The target was a LysR family transcriptional regulator from Limosilactobacillus reuteri.

Target sequence: MSTLDFKQTIAFVNLANTLDYQYAAKKSGITVDELVRTIKALEEELNIKLIRPEGGVVELTEIGAKVLPLIIEIAQKHAKLLSVVTDYRKKEAEEAIKVTVVPGFANYQAAPVVKKLAQQHKMNIVEDVDPMAQLQQGESELAFISYAGKLPDDFEVLSVGTDDF

Starting minibinder sequence: GQRKIYFLRSPAQLPEVPWFPGDKRKELDPNASEEEVVREVSKAISIYAKAKRRWLRRREEERKRREERGEPN

Structure prediction before any mutation:
């Protein structure tokens, strides 16, 4: 069973709309050589010729012109699918709890605790040398730290153990 | 030297929803089991995550109302 590549469908639509390999390659964000190979790969996948093989001008074959509206619909549906998935992922990413840990966190006694928490909750964990600044600036929502000084009074704090060094 | 290990919350995010209802600071038994620590921190994360999801939904509903009125996003 043949498969259609999203890049192949966009490349063909751009070529069909411009009838010029240079302009179509520019619109597709690839080189002319890549466009030629992409069109040939699409033709091979469909086992037909979409572009006439000879002549000084770029011209669709009869079957190329017949399938073009369908390929346009496929390209539009592919773009819509990716948009829906992207919007969903943006929503999921916003819901994830932004967590900052100090560099070398894996060496801390509580590292297994944070690992288990990440399995139970949507967490985006990054390392930063100054987790308290990350919290104060709103770049993170939660920090795991090992600290010996006085914490600011406005922070909410759960003390979970001690670390010897 | 001895250092305490902490989970901290941003004071700027959702100030009306604390990590720990009633208390801003909580200390677990130094000998608490890993499972007890996971349970306690997970409770706090769950409370905050629920409030955050509600806040995000309100923000999205407000954005949609602006679009229905034809206002710029």
């Amino acid at each position: 069973m043949s498969t259609l590549d999203f890049k192949q469908t966009i490349a063909f639509v751009n070529l069909a709309n411009t009838l010029d390999y240079q302009y179509a390659a520019k619109k597709s964000g690839i080189t002319v050589d890549e466009l030629v190979r992409t069109i040939k790969a699409l033709e091979e996948e469909l086992n037909i010729k979409l572009i006439r093989p000879e002549g000084g001008v770029v011209e669709l074959t009869e079957i190329g012109a017949k399938v073009l509206p369908l390929i346009i619909e496929i390209a539009q549906k592919h773009a819509k699918l990716l948009s829906v998935v992207t919007d969903y992922r943006k929503k999921e990413a916003e819901e994830a709890i932004k967590v900052t840990v100090v560099p070398g966190f894996a060496n801390y006694q509580a590292a297994p605790v944070v690992k288990k928490l990440a399995q139970q909750h949507k967490m985006n964990i990054v390392e930063d040398v100054d987790p308290m600044a990350q919290l104060q600036q709103g770049e993170s929502e939660l920090a795991f730290i090992s600290y010996a000084g006085k914490l600011p009074d406005d922070f909410e704090v759960l003390s979970v153990g001690t670390d010897d060094f | 030297g001895q250092r305490k290990i902490y989970f901290l919350r941003s004071p700027a995010q959702l100030p009306e929803v604390p990590w720990f209802p009633g208390d801003k600071r909580k200390e677990l038994d130094p000998n608490a089991s890993e499972e007890e620590v996971v349970r306690e921190v997970s409770k706090a994360i769950s409370i905050y995550a629920k409030a955050k999801r509600r806040w995000l939904r309100r923000r999205e509903e407000e954005r949609k109302r602006r679009e229905e009125r034809g206002e710029p996003n």

All structures and effects on binding were computed predictions rather than measurements.

## Round 1

Binder valine 38, a helix residue resting against target Val113 and Lys116, was mutated to isoleucine. Introducing this mutation left predicted affinity about the same, and the starting design remained the running best. Isoleucine touched the same residues, suggesting that its extra methyl group added little.

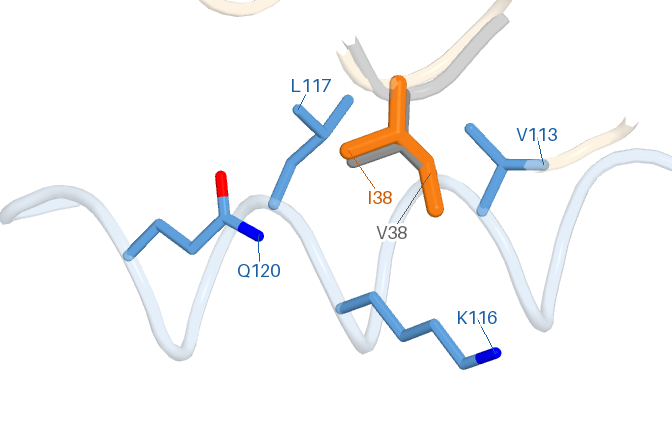
Valine 38 (gray) to isoleucine (orange), with target Val113, Lys116, Leu117 and Gln120 (blue). Throughout, dashed lines are the polar contacts of just the one model drawn; the description keeps to bonds found in a majority of the models.

## Round 2

The binder's N-terminal glycine 1, which only grazed target Asp163 and Phe165, was mutated to serine. For predicted binding, the mutation was inconsequential, and it was not kept. Serine lay against Phe165, but a contact at a potentially mobile chain end may be worth little.

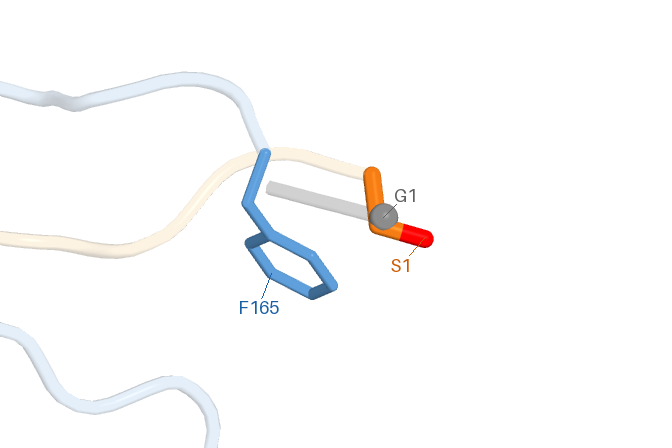
Glycine 1 to serine, with target Phe165.

## Round 3

Phenylalanine 20 to isoleucine altered a binder loop residue that contacted target Leu158. The variant's modelled binding was on par with that of the running best, so phenylalanine stayed. Isoleucine touched target Val157 and Leu158, and its backbone hydrogen-bonded to Glu156. An aliphatic side chain apparently served as well as the ring.

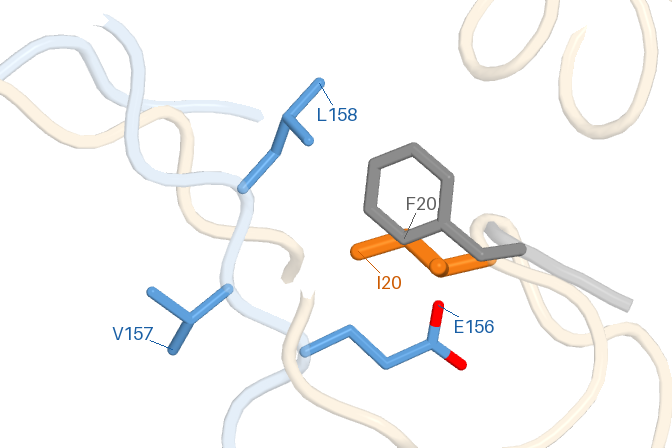
Phenylalanine 20 to isoleucine, with target Glu156, Val157 and Leu158.

## Round 4

Glutamate 34 to aspartate shortened a binder helix residue that formed a salt bridge with target Lys116. The mutation appeared inconsequential for predicted binding and was set aside. Aspartate lost the bridge and touched target Val113 instead, suggesting that the charge pair was dispensable.

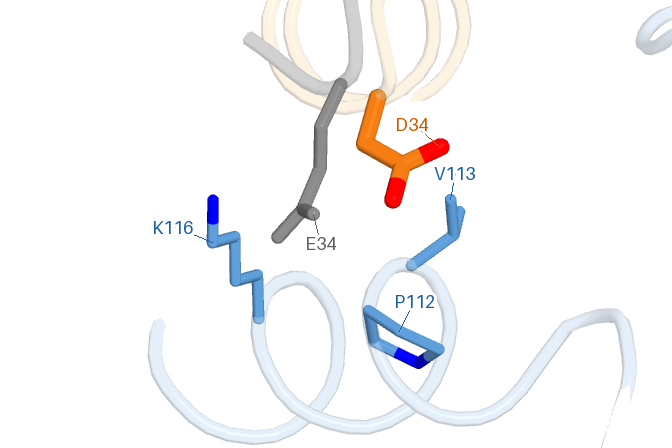
Glutamate 34 to aspartate, with target Pro112, Val113 and Lys116.

## Round 5

Lysine 52 in the binder helix was mutated to histidine. The lysine had hydrogen-bonded to the backbone of target Glu94 and Ala96, lain against Glu95 and formed a salt bridge with Glu141. The prediction was that binding weakened, and lysine was retained. Histidine made only a hydrogen bond to Glu141, while binder Arg53 and Leu56 lost contact with target Glu95 and Glu94, respectively. Being shorter and mostly uncharged, histidine probably could not span this acidic patch.

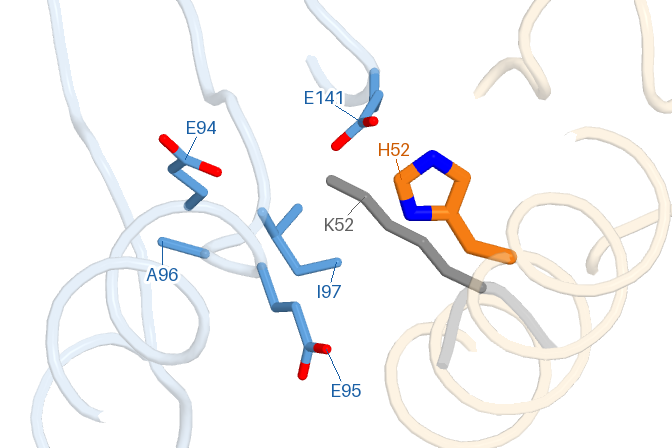
Lysine 52 to histidine, with target Glu94, Glu95, Ala96, Ile97 and Glu141.

## Round 6

Proline 11, in a binder loop against target Phe155, was mutated to isoleucine. Introducing isoleucine raised predicted affinity, and this variant became the running best. The new residue contacted target Asp154, Phe155 and Glu156 and made a backbone-to-backbone hydrogen bond with Asp154. Unlike proline, isoleucine has an amide hydrogen and a less constrained backbone, which may have extended the adjoining strand's pairing while the side chain covered more surface.

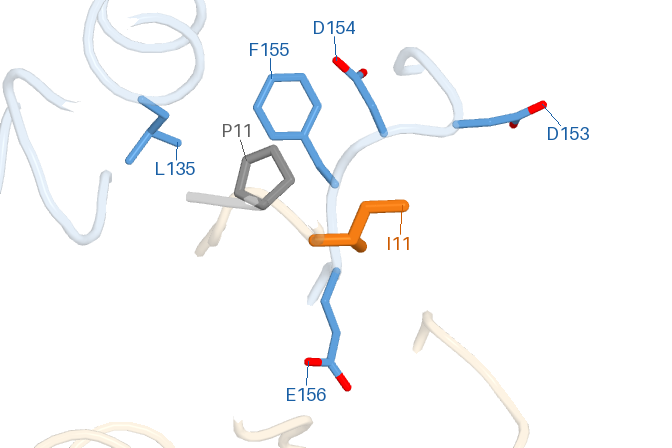
Proline 11 to isoleucine, with target Leu135 and Asp153 through Glu156.

## Round 7

Phenylalanine 7, in the binder's first strand, was mutated to lysine. It had touched target Leu142, Ala143 and Phe144 and shared a backbone hydrogen bond with Leu158. For modelled binding, the mutation was harmful, and it was discarded. Lysine made only marginal contacts, the backbone bond disappeared, and binder Arg3 and Ile5 also lost hydrogen bonds. A charge in this nonpolar site likely unsettled the strand.

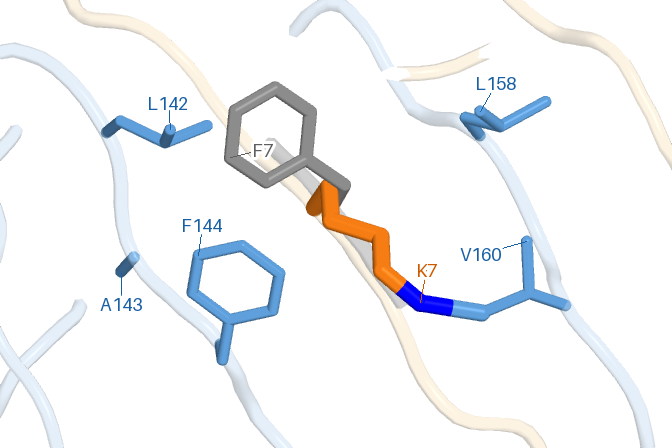
Phenylalanine 7 to lysine, with target Leu142, Ala143, Phe144, Leu158 and Val160.

## Round 8

Phenylalanine 7 to histidine placed a different ring at the same binder position, facing target Leu142 through Phe144. This variant's computed binding was weaker than that of the running best, which stood. Histidine merely brushed target Ala143 and Val157, and the backbone bond to Leu158 was again absent. Together with lysine, this suggested that the site needed hydrophobic bulk that a small, polar ring could not supply.

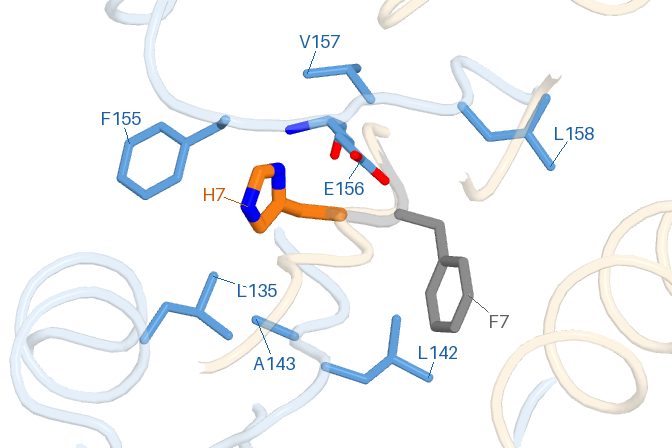
Phenylalanine 7 to histidine, with target Leu135, Leu142, Ala143 and Phe155 through Leu158.

## Round 9

Glutamate 35 to arginine reversed the charge of a binder helix residue that scarcely reached target Lys116. The mutation appeared neutral for predicted binding and was not adopted. Arginine found no lasting partner on the target, which probably explains why the charge mattered little.

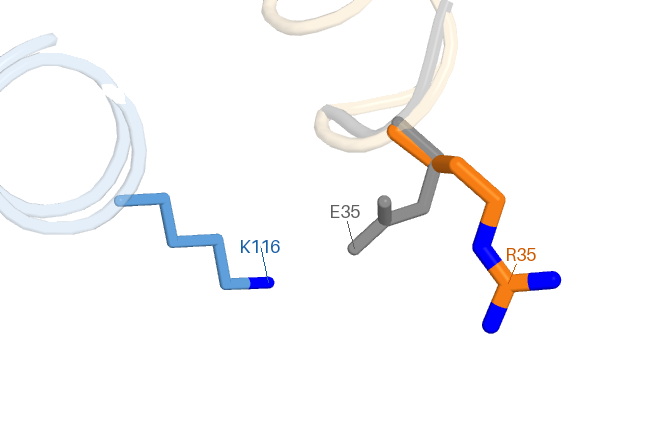
Glutamate 35 to arginine, with target Lys116.

## Round 10

Leucine 28, just after the binder's second strand, was mutated to glutamine. It had nestled against target Leu158 and Val160, with a backbone hydrogen bond to Ser159. Binding was predicted to weaken greatly, so leucine stayed. Glutamine touched only Ser159, losing both hydrophobic contacts and the backbone bond. Its polar amide was presumably a poor match for the two nonpolar side chains.

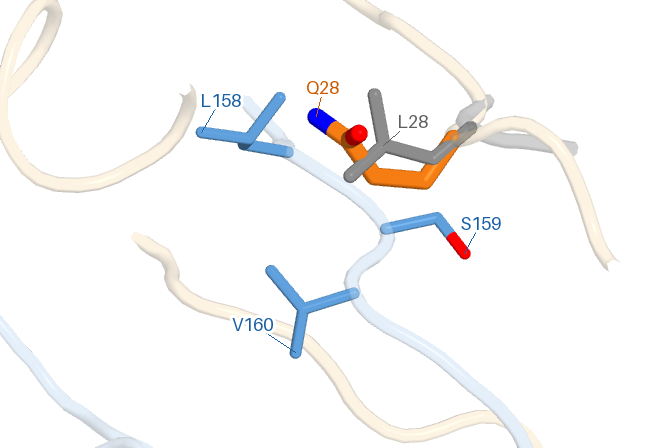
Leucine 28 to glutamine, with target Leu158, Ser159 and Val160.

## Round 11

Valine 37 to leucine enlarged a binder helix residue that touched target Val113 and Val160. Introducing leucine lowered predicted affinity, and the mutation was dropped. Leucine kept Val113 but lost Val160, while binder Ile5 exchanged target Ala110 for Tyr108 and Ser146. Since both side chains are hydrophobic, the likely cause was a poorer fit in a snug space.

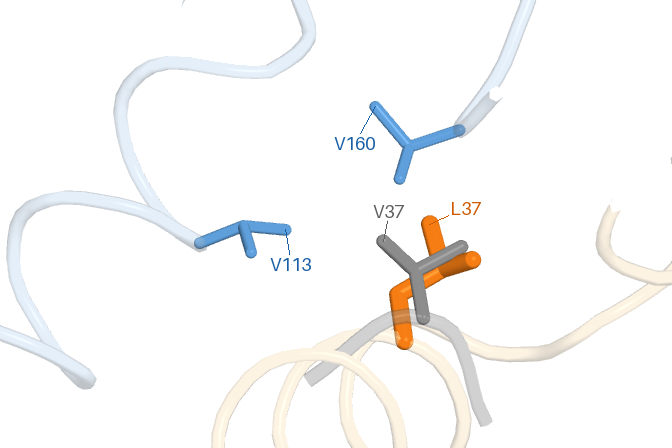
Valine 37 to leucine, with target Val113 and Val160.

## Round 12

Lysine 4, in the binder's first strand and paired through its backbone with target Tyr147, was mutated to threonine. For computed binding, this made little difference, and lysine was kept. Threonine preserved the hydrogen bond, consistent with a position that contributed mainly through its backbone.

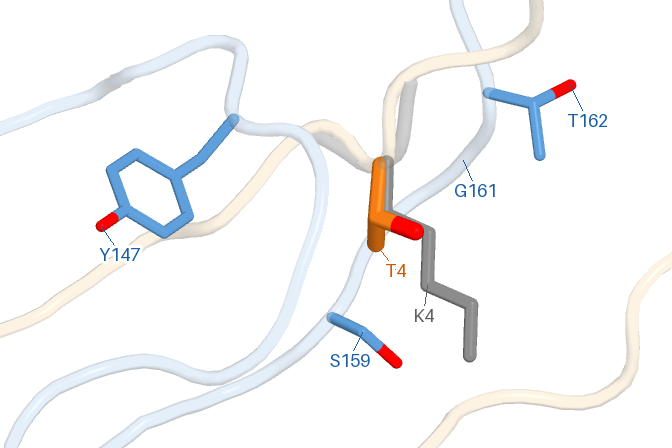
Lysine 4 to threonine, with target Tyr147, Ser159, Gly161 and Thr162.

## Round 13

Arginine 53, which leaned on target Glu95 from the binder helix, was mutated to histidine. The variant's predicted binding roughly matched that of the running best, and it was not carried forward. Histidine had no persistent target contact, implying that the arginine had contributed little.

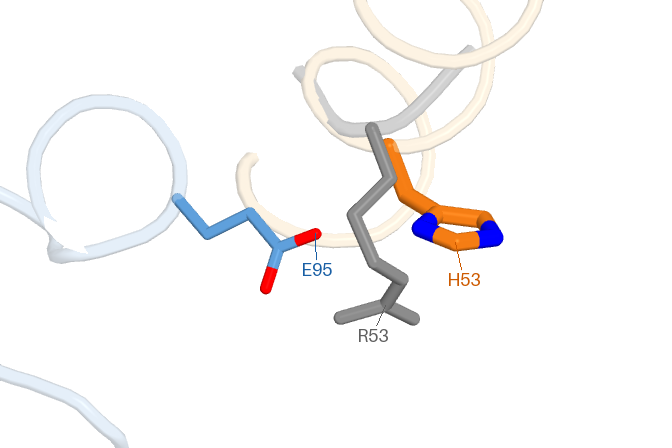
Arginine 53 to histidine, with target Glu95.

## Round 14

Binder glutamate 34, the salt-bridge partner of target Lys116, was mutated to arginine. The charge reversal appeared inconsequential for modelled binding and was not kept. Arginine lay against target Pro112 and Val113. As with aspartate, the bridge was either unimportant or offset by new packing.

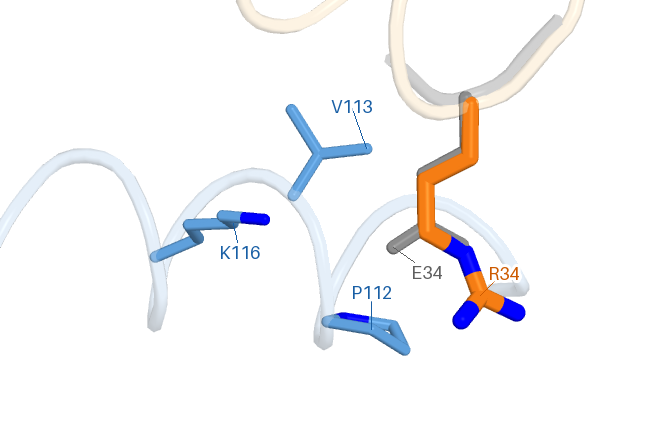
Glutamate 34 to arginine, with target Pro112, Val113 and Lys116.

## Round 15

Tyrosine 48 to methionine replaced a binder helix residue that contacted target Ile97 and Glu141 and hydrogen-bonded to the latter. The prediction was essentially unchanged binding, and tyrosine remained. Methionine lost the hydrogen bond but kept both contacts and reached target Leu142, suggesting that nonpolar bulk sufficed.

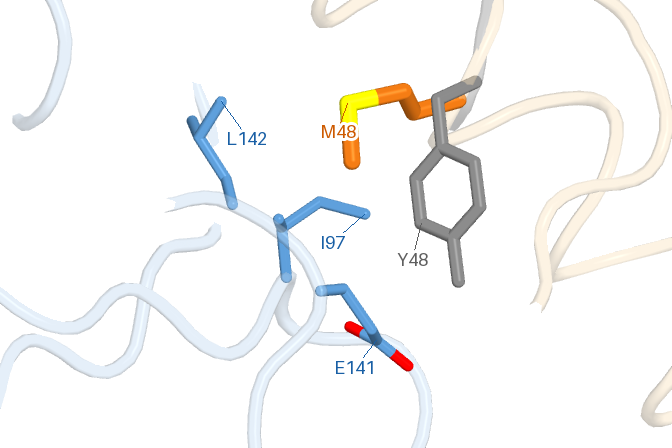
Tyrosine 48 to methionine, with target Ile97, Glu141 and Leu142.

## Round 16

Proline 18, a binder loop residue in glancing contact with target Glu156, was mutated to asparagine. Introducing asparagine raised predicted affinity, giving a new running best. It too hardly touched Glu156, so its own contacts did not explain the gain. Elsewhere, binder Leu8 replaced Phe7 against target Ala143, and binder Gln13 hydrogen-bonded to the backbone of target Leu135 and Ser140 instead of Glu141. Removing proline may have let the loop settle differently.

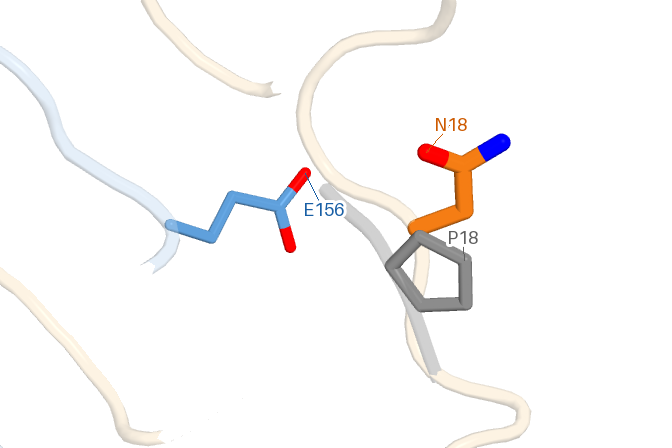
Proline 18 to asparagine, with target Glu156.

## Final design

The best design carried proline 11 to isoleucine and proline 18 to asparagine. Its predicted binding was far better than that of the starting design, and its interface was modelled with confidence.

Final sequence: GQRKIYFLRSIAQLPEVNWFPGDKRKELDPNASEEEVVREVSKAISIYAKAKRRWLRRREEERKRREERGEPN

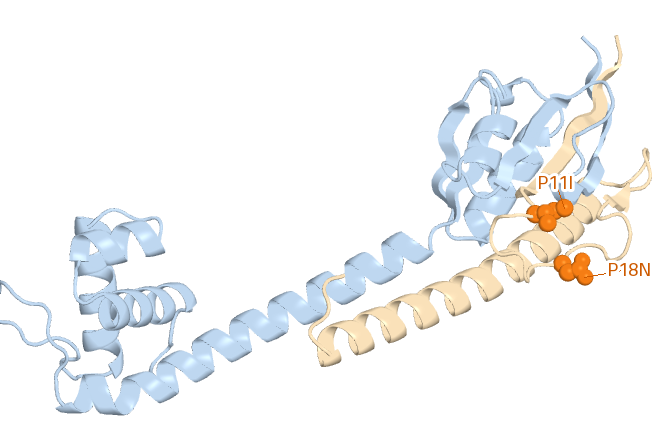
The final complex, with the target pale blue, the binder pale orange and the mutated side chains, Ile11 and Asn18, as orange spheres.

## What the predictions favored

The predictions favored binder strands that paired with the target's backbone along Ala143 to Tyr147 and Glu156 to Asp163, supported by hydrophobic side chains. Among the binder positions tested, the interface appeared to rest on a large nonpolar residue at 7, leucine at 28, compact valine at 37 and a long, positive side chain at 52 facing target Glu141. Isoleucine at 11 and asparagine at 18 were preferred to proline, whereas binder positions 1, 4, 20, 34, 35, 38, 48 and 53 tolerated the mutations tried without clear gain. The changes predicted to be worth avoiding were polar residues at 7 or, especially, 28, the larger leucine at 37, and histidine in place of Lys52.